Scientist: The target is a bacterial [ribosomal protein bS18]-alanine N-acetyltransferase, and the binder is an 88-residue minibinder.

Target: MNSRKMMPQDAGALNKLCEACGLSPWSEESFLGEVDNPVAQYIVLEEAGEILGFAGIWCVVDEAQVMNIGVAPRGQGRGLGKQLMKALMAEGRSHSCVVMTLEVKAGNTRAISLYEGLGFERNGLRKDYYPDHSDGILMIKSLVEEADTHE

Starting design: MRLRRLVERFAERYPEYSGLRFVDDDDGRPVAVVTPPDGSDPELPRSFRRLAEVEDLLSDAHLERHFQRVVHRHIGPPESERIPLPEQ

Predicted complex (target, then binder):
């Protein structure tokens, strides 16, 4: 398993990965825009030339905002989501972020459990937040040194 | 300031954002203040201050995307932009 920065040529594979996961699919153009975004940091998990997962943040001053995270179906059940989140936390710290925030669908109990296990806490509810009118949960975690000791 | 123009444009265009306005702080630096009917969100001005600090690094397209995320997170997306997820 190889962890690396997202590259422009990854945009098509990442679009297809989002579709396979049932996520609201980001277009290729959206992924390409993130490559050129100076506050964005995106990583890819790759095995034998196949992308199995990705995640990205915006580092806005002292806040790391999780923008997207996905694990391909054949990569699921291998702890890759946790690996990606830990990589994002390290990336946020390297950019002097002290807090990480994210939004998640209220019904996505698996993702919520993952985030809570990583020390994220619920920090708000936004009714009718997503295009399908589902609610969103805002979650927050301090990036102070203690977060890295949870593995 | 590009962020000031975005705040003004969205407050004029969308009824949901009509309380979104731009004021200066005590140091004379511009901040955005939302005055929704049922109260205020102190995190919204903090989020705009963060965005103002990085606006010169961002293209117009990136700045608008960041702005929309801040507004959507604290107020909610406009009714006209709520789209059902595709059916399988």
């Amino acid at each position: 398993m190889n962890s690396r920065k997202m590259m422009p040529q990854d945009a098509g594979a990442l679009n297809k990965l989002c579709e396979a996961c049932g996520l609201s699919p980001w277009s290729e153009e959206s992924f390409l825009g993130e490559v050129d975004n100076p506050v964005a940091q995106y990583i890819v998990l790759e095995e034998a030339g196949e992308i199995l997962g990705f995640a990205g943040i915006w580092c806005v001053v002292d806040e790391a905002q999780v923008m997207n995270i996905g694990v391909a179906p054949r990569g699921q059940g291998r702890g890759l989501g946790k690996q990606l989140m830990k990589a994002l936390m390290a990336e946020g710290r390297s950019h002097s972020c002290v807090v990480m925030t994210l939004e998640v669908k209220a019904g996505n109990t698996r993702a919520i459990s993952l985030y809570e296990g990583l020390g994220f806490e619920r920090n708000g509810l936004r009714k009718d937040y997503y295009p399908d009118h589902s609610d969103g949960i805002l979650m927050i975690k301090s990036l102070v040194e203690e977060a890295d000791t949870h593995e | 300031m590009r962020l000031r123009r975005l705040v003004e444009r969205f407050a004029e265009r969308y009824p949901e954002y009509s309380g979104l306005r731009f004021v200066d702080d005590d140091d004379g630096r511009p901040v955005a203040v939302v005055t929704p009917p049922d109260g205020s969100d102190p995190e919204l001005p903090r989020s705009f201050r963060r965005l103002a600090e990085v606006e010169d690094l961002l293209s117009d397209a990136h700045l608008e995307r960041h702005f929309q995320r801040v507004v959507h997170r604290h107020i909610g997306p406009p009714e006209s932009e709520r789209i059902p997820l595709p059916e399988q």

How does it sit?

Colleague: Binder helix 2 lies against target V60 to E63. Helix 3 runs across target W58 and M67, pairing arginines with target E34, E63 and E103, and the tail reaches target D128. Every structure and outcome here is computed, with no binding measurements behind it.

Scientist: The first mutant swaps V54M and P77T. Helix 2's V54 rests against target V60, while loop residue P77 has no steady partner. Is it affinity-enhancing, affinity-reducing or neutral?

Colleague: Strongly affinity-reducing, by prediction, with no reliable placement on the target. Methionine may be too long, or the loop may need proline's stiffness.

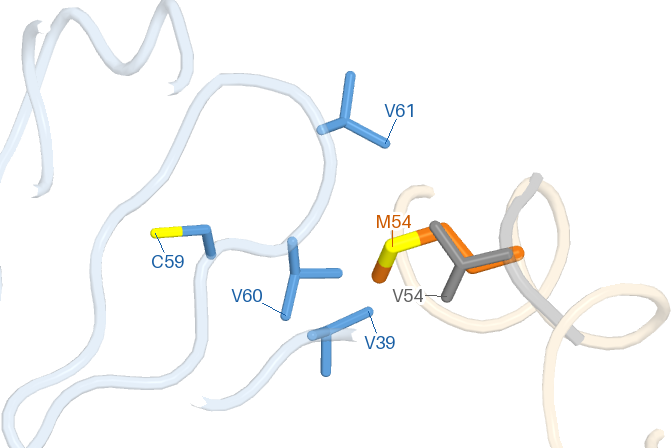
V54M overlaid on the earlier pose near target V39, V60 and V61, with the old side chain gray, the new orange and the target blue. Dashes in these pictures mark polar contacts in a single prediction; the text follows the consensus of the predictions, so the two can differ.

Scientist: Helix 3's H62 hydrogen-bonds to the backbone of target G33 and touches D36 and N37. What's the effect of H62V?

Colleague: Negative, in the model. Valine leaves that patch for target W58, and despite some gains elsewhere, binder R82 loses its salt bridge to target D128. Valine may be too short to reach the patch.

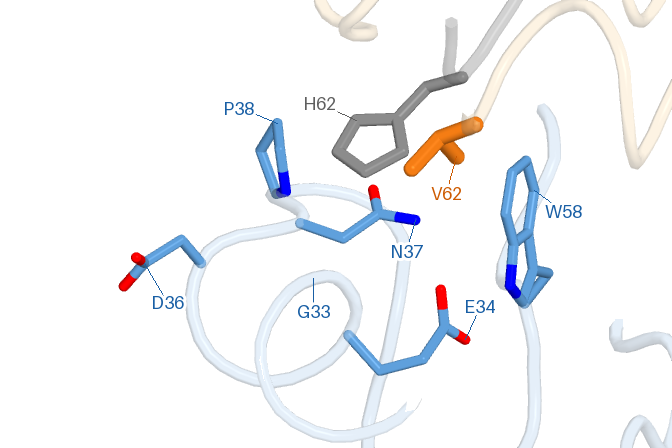
H62V with target G33, D36, N37 and W58.

Scientist: Helix 2's E53 leans on target V61, and helix 3's H74 grazes target R126. Can I order E53W with H74N without worrying about losing binding?

Colleague: No, predicted binding drops sharply, and no dependable pose emerges. Tryptophan could crowd the interface, but either swap may be responsible.

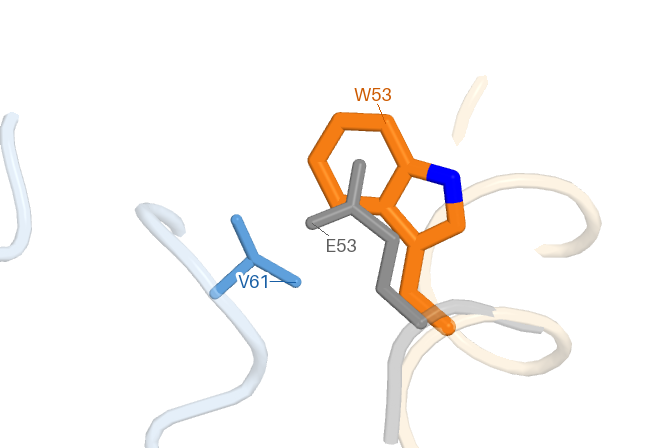
E53W overlaid on the earlier pose beside target V61.

Scientist: Helix 3's R69 contacts target W58 and M67, hydrogen-bonds to Q65 and the V66 backbone, and forms a salt bridge with E103. Which way does R69H push binding?

Colleague: Upward, the model says, so this becomes the running best. Histidine keeps W58 and M67 and hydrogen-bonds to E103, while binder I83 and L85 gain target P131 and H133. A compact polar ring probably suits this partly greasy, partly acidic spot better than a long, flexible chain.

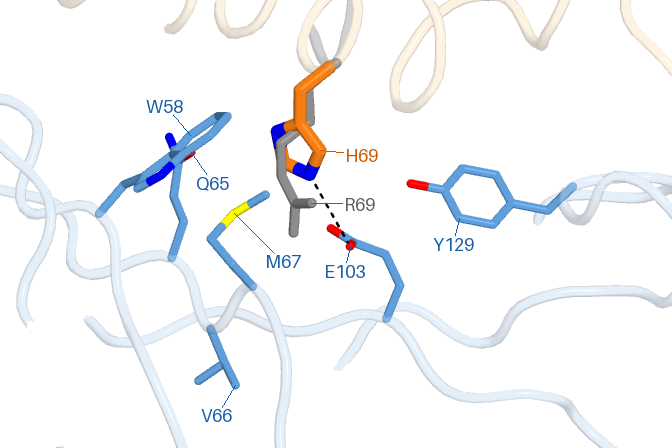
R69H with target W58, Q65, M67 and E103.

Scientist: Loop residue E79 just brushes target H133. Does E79P make this a better binder?

Colleague: No, it's predicted to be no different, so E79 stays. Proline finds no steady partner, and the tail loses contacts with target P131 and H133, which suggests those count for little.

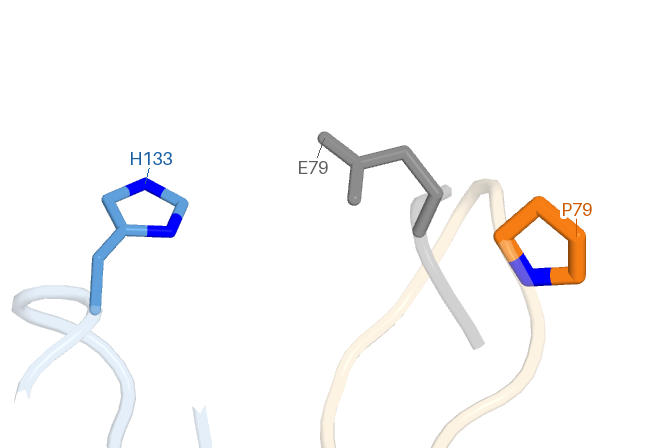
E79P near target H133.

Scientist: Helix 2's R50 lies against target V61 and forms salt bridges with D62 and E63. With R50S, how would the binder fare against the running best?

Colleague: Likely far worse, as the model finds no convincing pose. Serine has neither the reach nor the charge for that acidic pair, so R50 looks like an anchor.

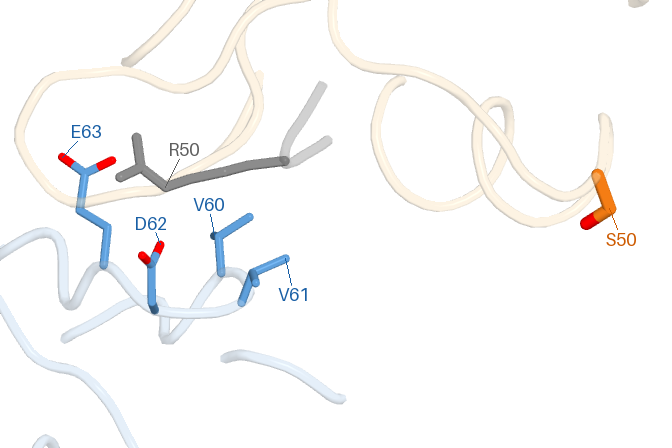
R50S overlaid on the earlier pose near target V61, D62 and E63.

Scientist: Helix 3's H66 now hydrogen-bonds to target N37 and sits against W58. In the tail, R82 hydrogen-bonds to target H133 and the D128 backbone. How would you classify H66Q with R82E?

Colleague: Heavily affinity-reducing in the prediction, with no settled pose. Glutamine gives up a ring beside W58, and glutamate may repel D128. The two effects can't be separated.

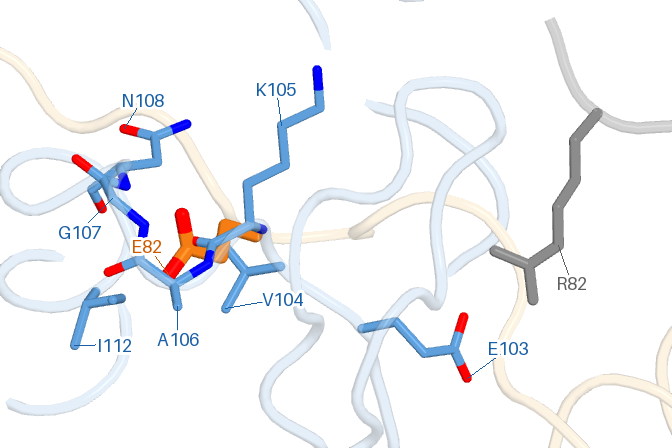
R82E overlaid on the earlier pose near target E103, K105 and N108.

Scientist: Helix 2's L57 only skims target P38. What's the effect of L57A?

Colleague: Neutral, as computed, and it isn't kept. Alanine skims P38 too, so leucine's bulk apparently adds little.

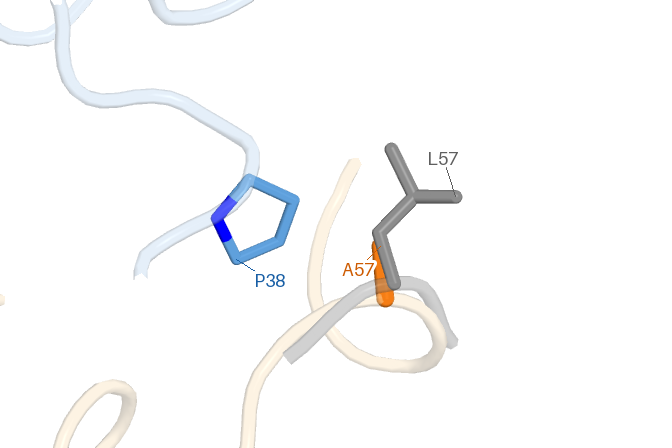
L57A beside target P38.

Scientist: In the running best, loop residue P77 nestles against target Y129. Is P77R safe to order?

Colleague: No, expect much weaker binding. The pose shifts, arginine only grazes target D128, and binder R82 and L85 leave target H133. Proline probably both shapes the loop and gives the tyrosine a nonpolar surface.

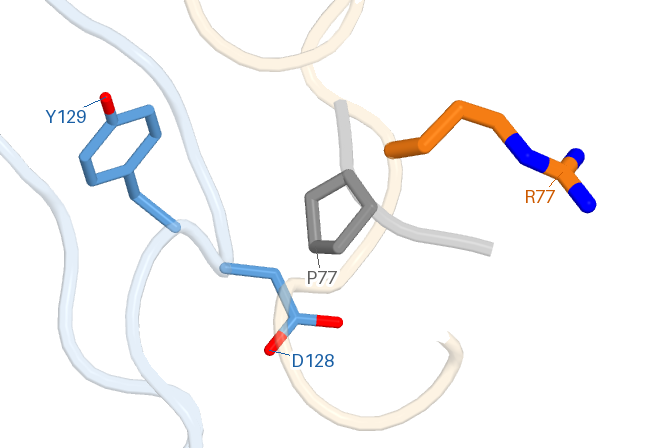
P77R with target D128 and Y129.

Scientist: Helix 2's L51 has a glancing contact with target V60, and R82 holds target D128 and H133. Where does L51F with R82N push binding?

Colleague: Steeply downward, by prediction, leaving no trustworthy pose. Phenylalanine may not fit, or the shorter, uncharged asparagine may lose the tail's grip.

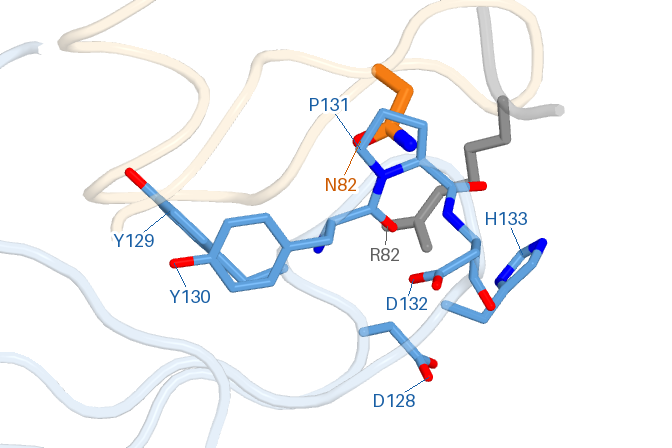
R82N overlaid on the earlier pose near target D128, P131 and H133.

Scientist: L85, in the tail, rests on target H133. Does L85Y make a better binder?

Colleague: No, a far worse one in the model. The pose moves, tyrosine settles against target Y129 and Y130, and binder R82 stops lying against target D128 and H133. The new aromatic contacts seem to pull the binder out of a better arrangement.

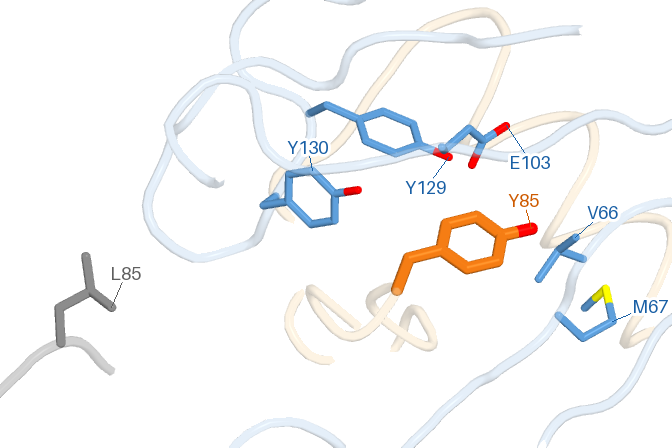
L85Y, with the old binder overlaid on the new pose, near target Y129 and Y130.

Scientist: H62 still meets target G33, D36 and N37. How would H62I compare with the running best?

Colleague: Likely on par, so histidine stays. Isoleucine loses the G33 hydrogen bond but keeps N37. Staying on that patch may matter more than the bond, though valine was tried before R69H, which blurs the comparison.

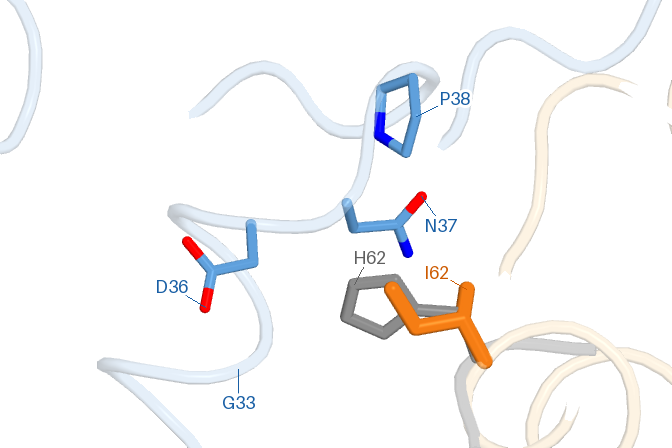
H62I with target G33, D36 and N37.

Scientist: L57 skims target P38, and E87 in the tail has no lasting contact. How do you classify L57R with E87R?

Colleague: Affinity-enhancing, by prediction, and both swaps join the running best. R57 hydrogen-bonds to the backbone of target P38, while R87 stays free. That bond could help, as could extra positive charge facing an acidic site, so neither swap gets sole credit.

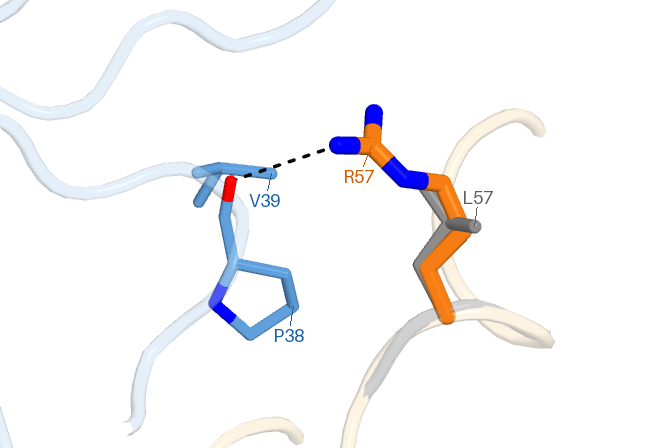
L57R with target P38 and V39.

Scientist: Binder H66 engages target N37 and W58, and binder H69 engages target W58, M67 and E103. What's the effect of H66V with H69F?

Colleague: Strongly negative, as modelled, with no credible pose. Neither new side chain can hydrogen-bond, which may leave N37 and E103 without partners.

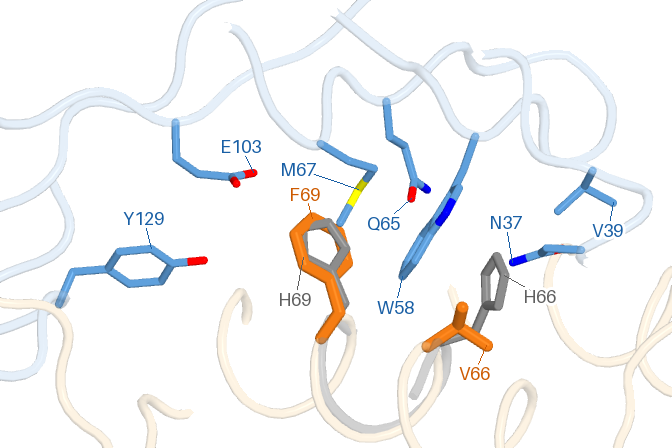
H66V and H69F overlaid on the earlier pose near target N37, W58, M67 and E103.

Scientist: Could I safely order H66V with P84F instead? H66 has those same partners, and tail residue P84 has no steady one.

Colleague: No, predicted binding falls a long way, and the placement is again uncertain. The shared H66V is the natural suspect, although losing proline could also disturb the tail.

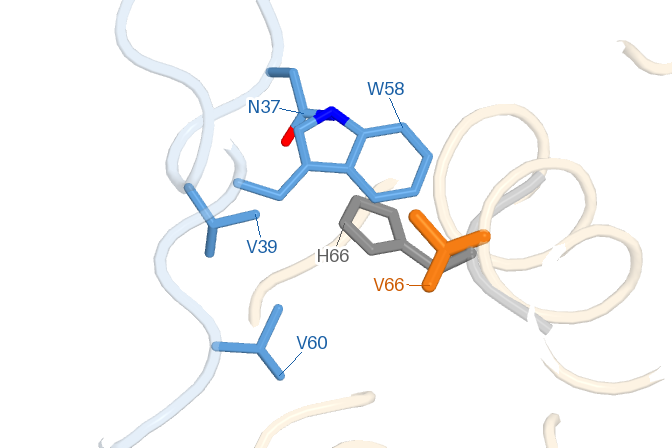
H66V overlaid on the earlier pose near target N37 and W58.

Scientist: Binder R57 bonds to the target's P38 backbone, and binder R82 meets target D128, P131 and H133. Which way does R57E with R82E push binding?

Colleague: Far downward in the model, which can't place the binder reliably. Glutamate can't donate hydrogen bonds to backbone carbonyls, and two charge reversals probably clash with this acidic surface.

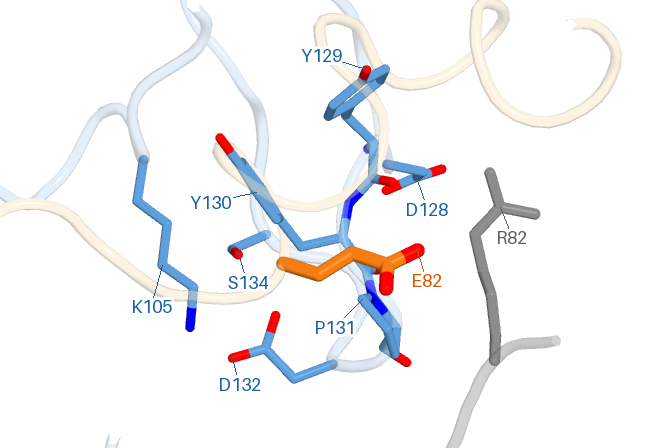
R82E overlaid on the earlier pose near target D128, P131 and D132.

Scientist: Helix 1's E12 and R13 have no steady target contacts. Does E12R with R13E make a better binder?

Colleague: Yes, it's predicted to, and it becomes the running best. Neither new residue engages the target, and binder V54 loses target V60, so the contacts don't explain the gain.

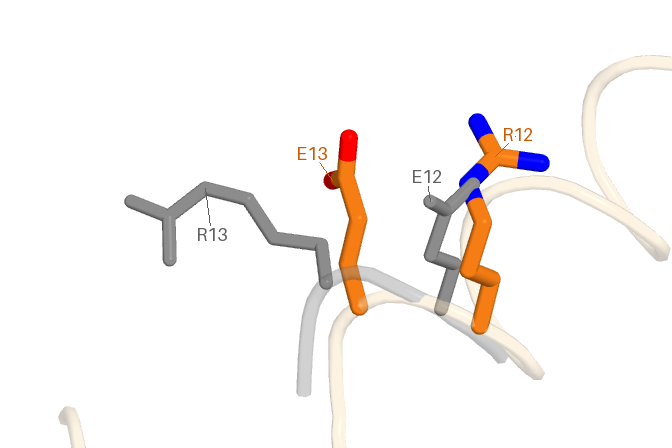
E12R and R13E, with no target residue close enough to draw.

Scientist: R57 still bonds to target P38, and H66 meets target N37 and W58. How would R57I with H66G fare against the running best?

Colleague: Likely much worse, with no pose the model trusts. Both swaps remove hydrogen bonds, and glycine can destabilize a helix. Since alanine was tolerated at 57 in an earlier design, I suspect H66G more.

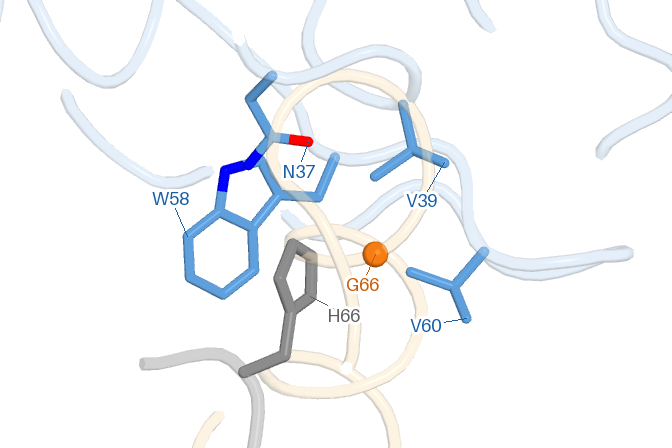
H66G overlaid on the earlier pose near target N37 and W58.

Scientist: Which design comes out best overall?

Colleague: The one carrying E12R, R13E, L57R, R69H and E87R. It's predicted to bind far better than the start, with a confidently modelled interface.

Final design: MRLRRLVERFAREYPEYSGLRFVDDDDGRPVAVVTPPDGSDPELPRSFRRLAEVEDRLSDAHLERHFQHVVHRHIGPPESERIPLPRQ

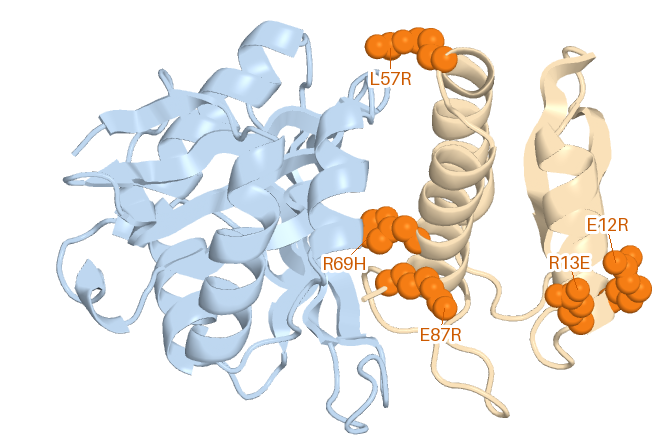
The final complex, with the target pale blue, the binder pale orange and the changed side chains as orange spheres.

Scientist: So what does this target want from a binder?

Colleague: The predictions favor positive charge against its acidic residues, above all binder R50 at target D62 and E63. Binder R65 pairs with target E34, and binder R73 with target E63 and E103, though neither was varied. Around target W58, they favor compact rings that hydrogen-bond: binder H69 and probably H66. They also favor proline at 77 against target Y129, and probably arginine at 82 by target D128, although 66 and 82 only ever changed alongside other swaps.

Binder positions 57, 62 and 79 allow some variation, with arginine at 57 able to reach the target's backbone. The predictions argue against shortening R50, replacing P77, putting valine at 62 or tyrosine at 85 and, less certainly, stripping H66 of its ring or turning acidic side chains toward this already acidic site.